# Editing a nanobody against a Bosea DUF6894 protein

How can a binder grip a surface where acidic side chains, which favor water, lie among hydrophobic ones, which favor burial? That is the problem this site poses on the DUF6894 domain-containing protein from Bosea sp. Leaf344. All structures and binding effects here are computed predictions, not experimental measurements.

Target, possibly a single domain: MTRYYFDTGDQAAAPDEDGLDLEDSEAALRAALAALPDMLRDRDVASVREELAITVRDEAGPLFLTTVKLLARDR

Starting nanobody: QVQLVESGGGLVQPGGSLRLSCAASGFTSNSYSVNWYRQVPGQGLEWVTSISSGGSALYADSVKGRFTVSRDNPKSTVSLQMNSLKPEDTGVYYCMALYFSLPVTKHWGQGTQVTVSS

Predicted structure:
């Protein structure tokens, strides 16, 4: 059982101070991937070009960066 | 004034079943995950299972195939069906809501006791 942290914001600007105990890093990655649709659901259309990011780390440091990037054709 | 309330704990024989419930109130949206932990006296919290707002579930290896978590967003409740219970499953079960904000926010329930003993 390892504690994983889910830091949010660009370059992990909003650190998770509590964390979540999960069995392994795959479980942590899946938790981050499950959260991305919820973050997208709340996104304002005016911010469509901003990246959504969750950095998964353990006590030794960052493990995964998960991100969603929305690209629109210029008009 | 976010509140989480666990219920459904009790005494059950090995091989039996229990259904725990986590009722949430005070949230302004359903955009939070719910996580179940358990505590055995003298030990730290052990993660059991998690469910996203969209219903995607993760399980600890020790409970895979025996426990099923489900979610009813209109009723703001999460259920944990616990089958084939073992003495090792004994503990206080807590639900925790994880809201992905900047930074993330966690809310805890009070816990419900599960005892598996002959």
């Amino acid at each position: 059982m390892t504690r994983y942290y889910f830091d949010t914001g660009d370059q992990a600007a909003a650190p998770d101070e509590d964390g979540l105990d999960l069995e392994d890093s795959e479980a942590a990655l899946r938790a981050a991937l499950a959260a991305l649709p919820d973050m997208l659901r709340d996104r304002d259309v005016a911010s469509v070009r901003e990246e959504l990011a969750i950095t998964v780390r353990d006590e030794a440091g960052p493990l995964f960066l998960t991100t969603v990037k929305l690209l629109a054709r210029d008009r | 004034q976010v509140q989480l309330v666990e219920s459904g704990g009790g005494l059950v024989q090995p091989g039996g079943s229990l259904r725990l419930s986590c009722a949430a109130s005070g949230f302004t949206s359903n955009s939070y995950s719910v996580n179940w932990y358990r505590q055995v006296p003298g030990q730290g919290l052990e993660w059991v299972t998690s469910i996203s707002s969209g219903g995607s579930a993760l399980y600890a290896d020790s409970v895979k195939g025996r426990f099923t978590v489900s979610r009813d967003n209109p009723k703001s409740t999460v259920s944990l069906q616990m089958n084939s219970l073992k003495p090792e499953d004994t503990g206080v079960y807590y639900c925790m809501a994880l809201y992905f904000s900047l930074p993330v926010t966690k809310h805890w329930g009070q816990g419900t006791q599960v005892t598996v003993s002959s």

Numbering is sequential along each chain, without an antibody scheme. Every edit is to the nanobody, and each trial is compared with the parent sequence, the best design so far. The starting nanobody has no reliably modelled position on the target.

## Ser52 to Pro, Ser53 to Ala, Leu102 to Asp

What comes of editing CDR2 and CDR3 together? Predicted binding is reduced, and the edits are dropped. CDR2 loses hydroxyls and CDR3 gains a negative charge, but neither version docks convincingly, so contacts offer no explanation.

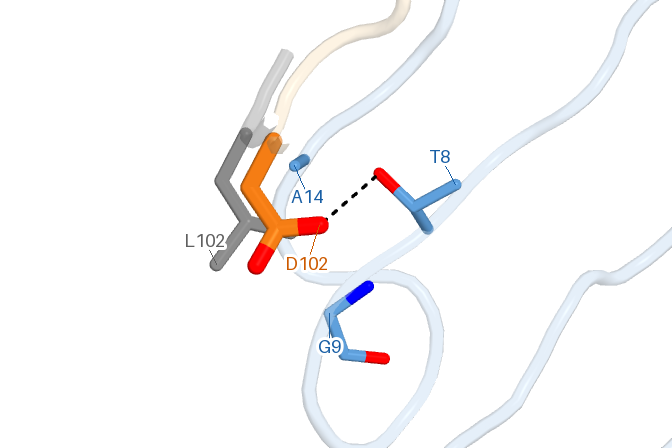
Leu102 to Asp is shown with target Thr8, Gly9 and Ala14, with old side chains gray, new ones orange and target residues blue. Throughout, dashed lines are the polar contacts of just the one model drawn; the text goes by what most predictions agree on, which may be fewer bonds.

## Val104 to Ser

Does a hydroxyl suit this CDR3 position? The edit is predicted to impair binding and is discarded. Serine offers less hydrophobic surface than valine, though the placement stays too uncertain to show whether that matters.

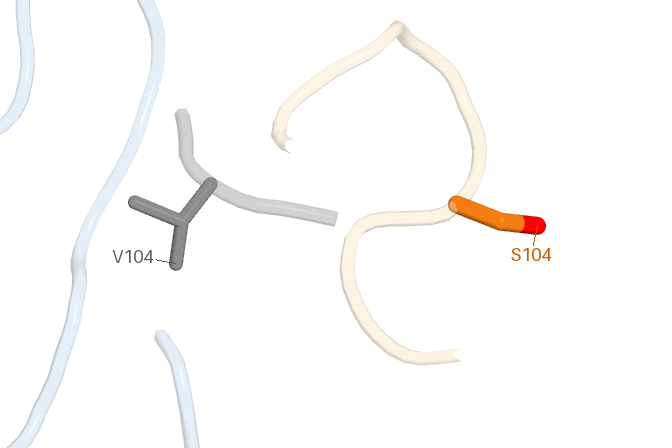
Val104 to Ser is shown with the old binder overlaid on the new pose and no target residue close enough to draw.

## Ser53 to Asn, Leu58 to Asn, Pro103 to Gly

How do amides in CDR2 combine with a more flexible CDR3? This variant is predicted to bind worse, so the parent sequence stays. No dependable interface emerges to explain why.

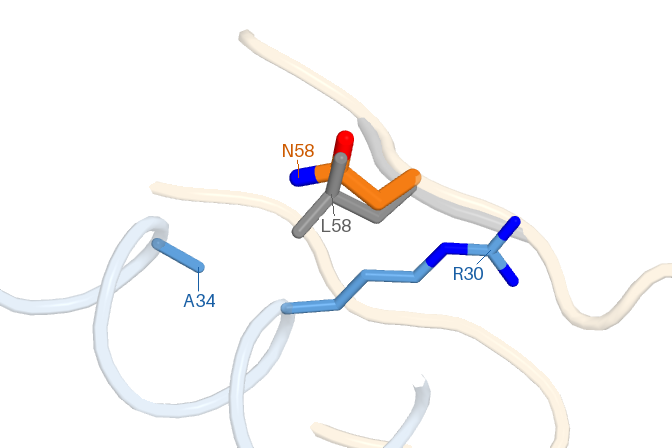
Leu58 to Asn appears with target Arg30 and Ala34, the old binder overlaid on the new pose.

## Ser53 to Gln, Val104 to Asn, Lys106 to Arg

What do larger polar groups bring to CDR2 and CDR3? Predicted binding is reduced, and none is kept. Amides and arginine can form hydrogen bonds, but the model identifies no reliable partners.

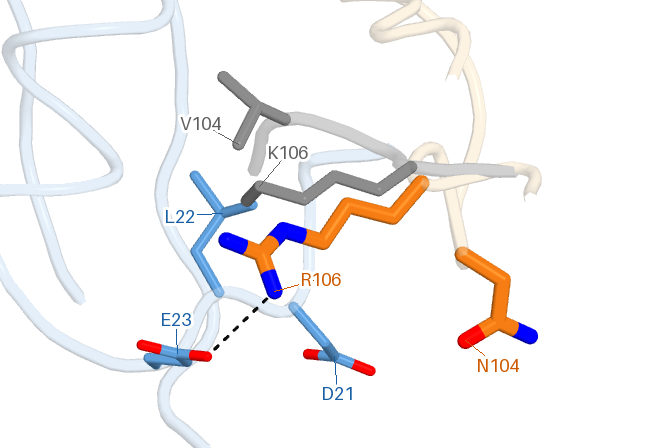
Lys106 to Arg and Val104 to Asn appear with target Asp21, Leu22 and Glu23, the old binder overlaid on the new pose.

## Leu58 to Arg

How does a positive charge fare in CDR2? It is predicted to impair binding, and leucine stays. Although the target is acidic overall, the nanobody remains poorly placed, leaving the cause unclear.

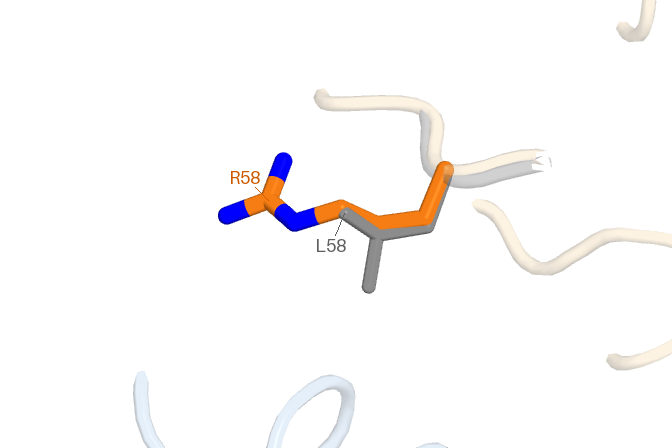
Leu58 to Arg is shown with the old binder overlaid on the new pose and no target residue within drawing range.

## Asn35 to Met, Ser101 to Thr, Leu102 to Ser

What follows from a more hydrophobic CDR1 and a more polar CDR3? Predicted binding is greatly improved, and this becomes the parent sequence.

The nanobody now takes a defined position. Its Met35 rests against target Leu20 and Leu22, a natural setting for a flexible nonpolar chain. In CDR3, Ser102 hydrogen-bonds to target Thr8, and Thr101 makes a backbone hydrogen bond with the same residue. Burial and polar pairing may cooperate, but no edit can be credited alone.

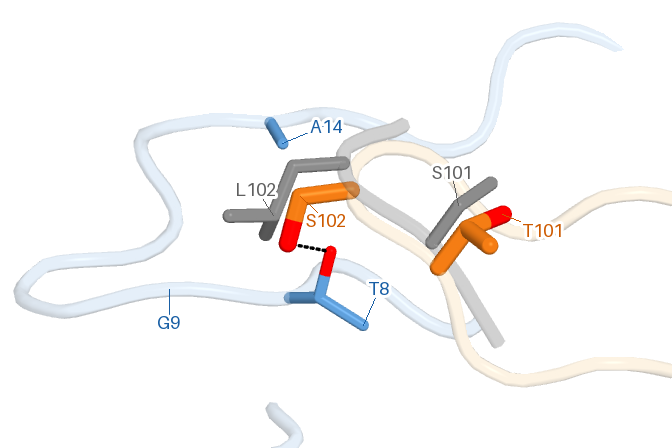
Leu102 to Ser and Ser101 to Thr are shown with target Thr8, Gly9 and Ala14.

## Ser29 to Trp, Ser31 to Gly, Leu58 to Glu

What happens when CDR1 is reshaped and CDR2 gains an acid? The combination is predicted to bind much worse and is dropped.

Ser29 grazes target Asp42, whereas Trp29 finds no lasting contact. Ser31 lies against target Asp38 and hydrogen-bonds to Arg41 and Asp42; glycine merely brushes the aspartates. Glu58 trades leucine's packing on target Ala27 and Arg30 for a salt bridge with Arg30. Elsewhere, Phe100 gains target Thr8, but Met35 loses target Leu22 and Asp61 loses target Glu23. These losses plausibly outweigh the new charge pair.

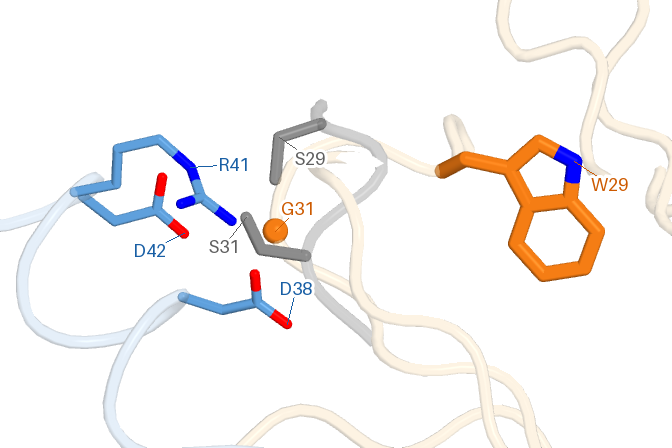
Ser31 to Gly and Ser29 to Trp are shown with target Asp38, Arg41 and Asp42.

## Ser31 to Gln, Ser53 to Asp, Ser102 to Asn

Can other polar residues stand in for these serines? Predicted binding is sharply reduced, so the serines stay.

In the parent sequence, Ser31 hydrogen-bonds to target Arg41 and Asp42, Ser53 to Asp38, and Ser102 to Thr8. The variant has no trustworthy placement. Repulsion between Asp53 and target Asp38 is a possible cause, though it is not tested separately.

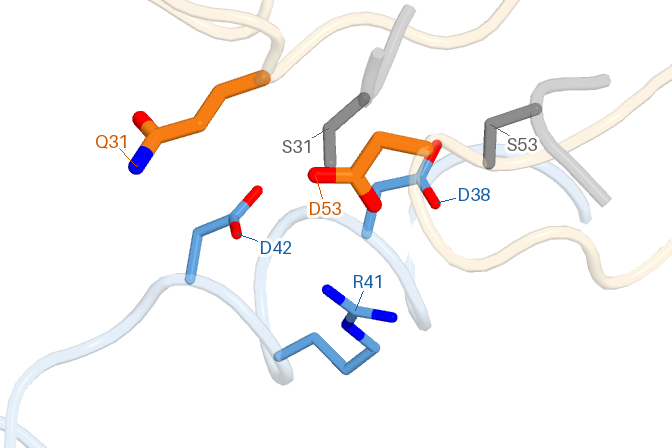
Ser53 to Asp and Ser31 to Gln are shown with target Asp38, Arg41 and Asp42.

## Ser102 to Tyr

How does an aromatic ring fare here in CDR3? It is predicted to improve binding and joins the parent sequence.

Serine's hydrogen bond to target Thr8 gives way to tyrosine packing across Thr8, Gly9 and Met39. Glycine leaves room for a ring and methionine offers a nonpolar surface, so the broader contact probably more than repays the lost bond.

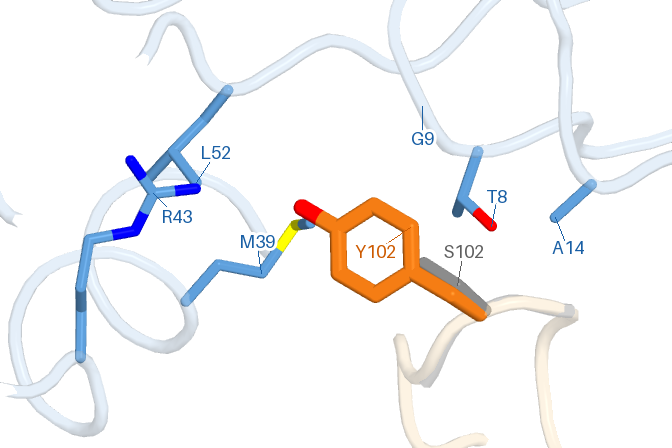
Ser102 to Tyr is shown with target Thr8, Gly9, Ala14, Met39, Arg43 and Leu52.

## Ser31 to Thr

Does an extra methyl group matter in CDR1? Predicted binding is essentially unchanged, and Ser31 stays.

Threonine preserves the packing on target Asp38 and the hydrogen bond to Asp42. It also leans on Asp42, while framework Tyr37 reaches target Leu20. The shared hydroxyl may be what counts, since the added packing brings no evident gain.

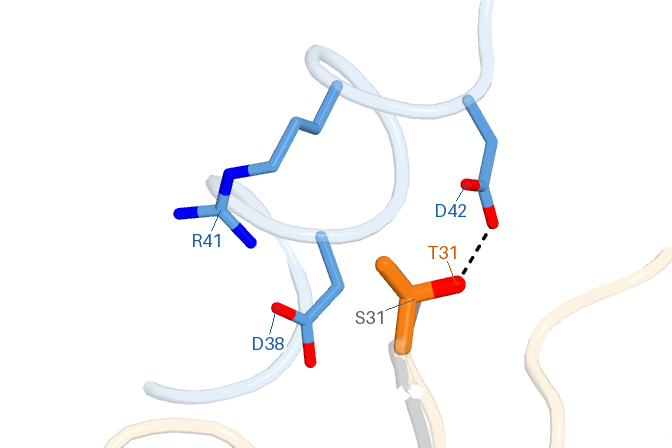
Ser31 to Thr is shown with target Asp38, Arg41 and Asp42.

## Leu98 to Ser

What does a small polar residue do near the base of CDR3? It is predicted to impair binding severely and is discarded.

Leu98 sits against target Leu20, but with serine the nanobody no longer docks reliably. Serine is probably too short and polar to replace this hydrophobic contact.

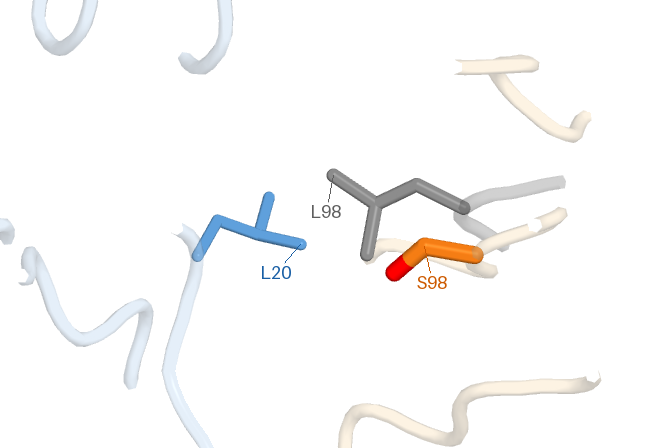
Leu98 to Ser is shown with target Leu20.

## Phe100 to Leu

Are these hydrophobic side chains interchangeable in CDR3? The leucine variant is predicted to bind far worse, so phenylalanine stays.

Phe100 nestles among target Phe6, Ala35, Met39 and Ile54, between helix and strands. With leucine, the placement becomes uncertain. This pocket seems to need the ring's size and shape as well as its hydrophobicity.

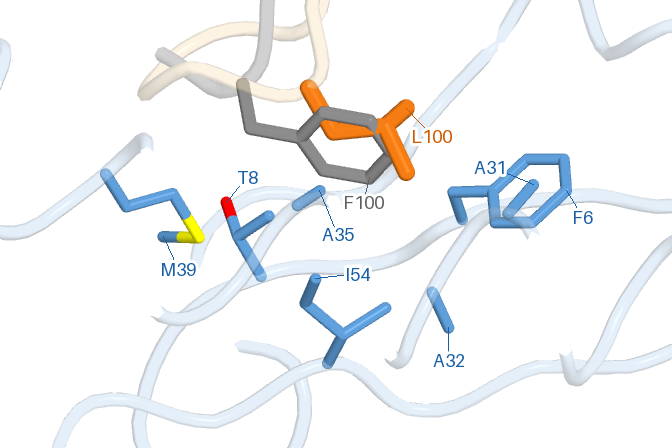
Phe100 to Leu is shown with target Phe6, Thr8, Ala31, Ala32, Ala35, Met39 and Ile54.

## Ser52 to Asp, Ser53 to Met, Lys106 to Phe

What comes of moving charge and hydrophobic bulk between CDR2 and CDR3? Predicted binding is greatly reduced, and the edits are dropped.

The nanobody docks differently. Ser52 only skims target Ala34, while Asp52 forms a salt bridge with target Arg41 but lies near the like-charged Asp42. Ser53's hydrogen bond to target Asp38 gives way to methionine resting on Asp42. Lys106 pairs with target Asp16 and lies along Leu20, whereas Phe106 meets target Phe6, Thr8, Ala35 and Ile54. The new ring may compete for Phe100's pocket, favoring a poorer arrangement.

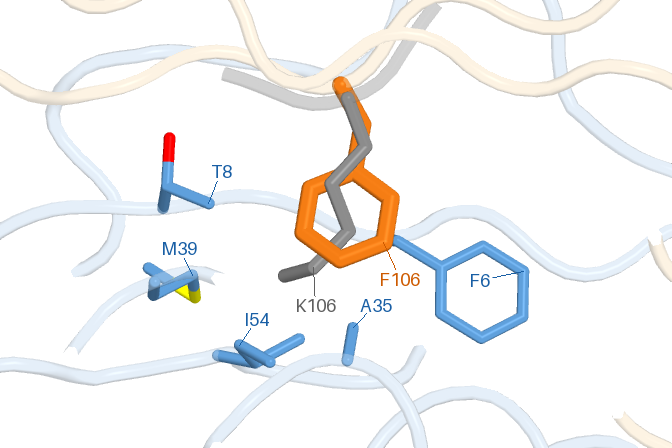
Lys106 to Phe appears with target Phe6, Thr8, Ala35, Met39 and Ile54, the old binder overlaid on the new pose.

## Tyr99 to Lys

How does a charge compare with a ring at this CDR3 position? Predicted binding is improved, and Lys99 enters the parent sequence.

Tyrosine's hydrogen bond to target Asp42 becomes a salt bridge. Lysine can still donate hydrogen bonds and adds electrostatic attraction, which likely suits this acidic stretch of helix.

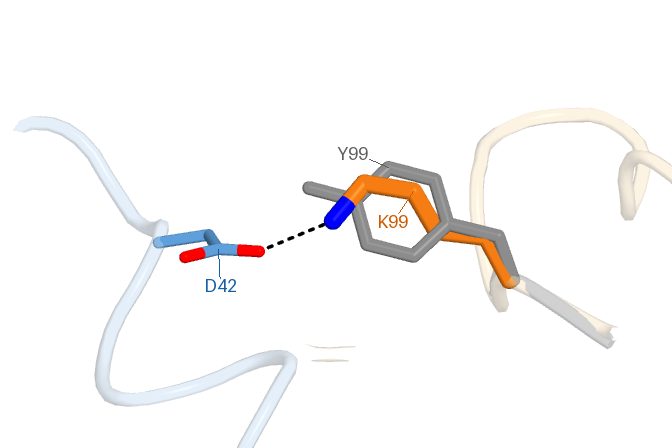
Tyr99 to Lys is shown with target Asp42.

## Ser31 to Leu, Leu58 to Phe, Tyr102 to Trp

What does added bulk do across the CDRs? The variant is predicted to bind much worse and is set aside.

In the parent sequence, Ser31 touches target Asp38, Leu58 covers Ala27 and Arg30, and Tyr102 spans Thr8, Gly9 and Met39. The variant has no dependable docking. Crowding is plausible, but cannot be traced to one edit.

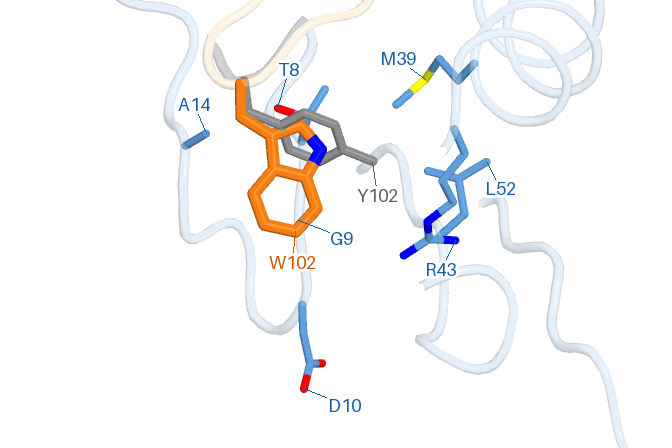
Tyr102 to Trp is shown with target Thr8, Gly9, Asp10, Ala14, Met39, Arg43 and Leu52.

## Ser29 to His, Leu58 to Tyr, Pro103 to Ile

How do rings in CDR1 and CDR2 combine with replacing CDR3's proline? Together they are predicted to impair binding, and the parent sequence stands.

His29, like serine, grazes target Asp42, and Ile103, like proline, touches target Ala14. Tyr58 keeps target Arg30 but loses Ala27, and Asp61 loses target Glu23. The backbone hydrogen bond with target Thr8 passes from Thr101 to Tyr102, which stops packing there, while Phe100 gains target Thr8 and Val104 gains target Phe6. Losing proline's rigidity might explain this CDR3 shift, though the edits are not separated.

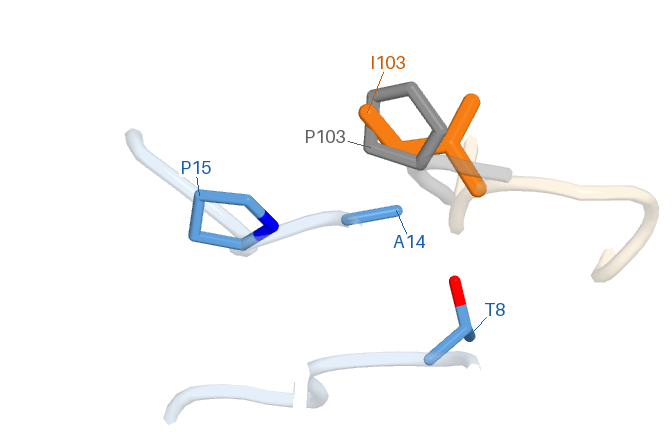
Pro103 to Ile is shown with target Thr8, Ala14 and Pro15.

## Tyr102 to Lys

What does a flexible, charged chain do at this CDR3 position? It is predicted to bind worse, and tyrosine stays.

Lys102 keeps target Thr8 but loses Gly9 and Met39, and forms no salt bridge. Phe100 gains target Thr8 and Val104 gains target Phe6, apparently too little to replace the ring's coverage.

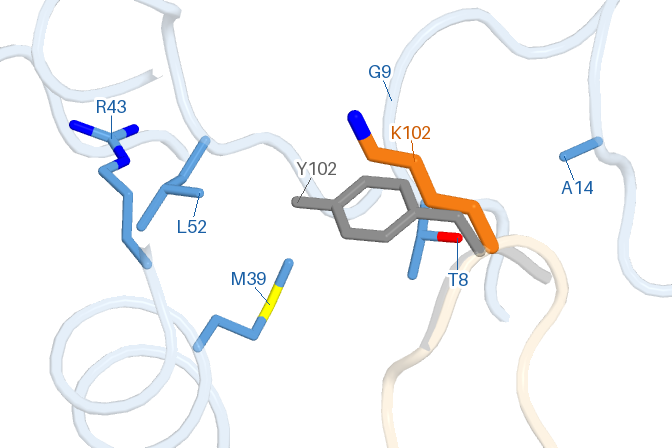
Tyr102 to Lys is shown with target Thr8, Gly9, Ala14, Met39, Arg43 and Leu52.

## What the target asks of a binder

The best design carries Asn35 to Met, Tyr99 to Lys, Ser101 to Thr and Leu102 to Tyr. It has a confidently modelled interface and is predicted to bind far better than the start.

Its sequence: QVQLVESGGGLVQPGGSLRLSCAASGFTSNSYSVMWYRQVPGQGLEWVTSISSGGSALYADSVKGRFTVSRDNPKSTVSLQMNSLKPEDTGVYYCMALKFTYPVTKHWGQGTQVTVSS

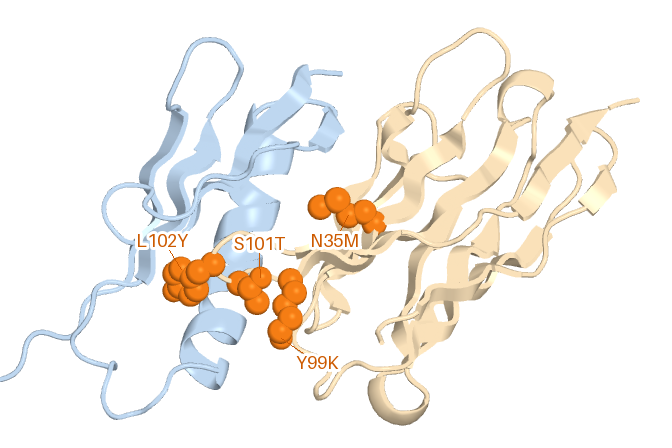
The whole complex shows the target in pale blue, the binder in pale orange and side chains differing from the start as orange spheres.

The predictions favor a hydrophobic center, with the nanobody's Phe100 filling the pocket at target Phe6, Ala35, Met39 and Ile54, and Tyr102 covering target Thr8, Gly9 and Met39. Nonpolar Met35, Met96 and Leu98 surround target Leu20, with framework Trp47 beside target Leu22. Leucine at 100, serine at 98 and lysine at 102 are each disfavored.

Around that center, the predictions favor positive charge with a specific partner: Lys99 meets target Asp42, and the original Lys106 meets target Asp16. Small hydroxyl-bearing residues appear to suit positions 31 and 53 beside target Asp38, and Thr101 makes a backbone hydrogen bond with target Thr8. No tested variant improves on Leu58 against target Ala27 and Arg30. Combined edits counsel, less firmly, against acids facing target Asp38 or Asp42, a second ring competing for the pocket, and added bulk at several positions at once.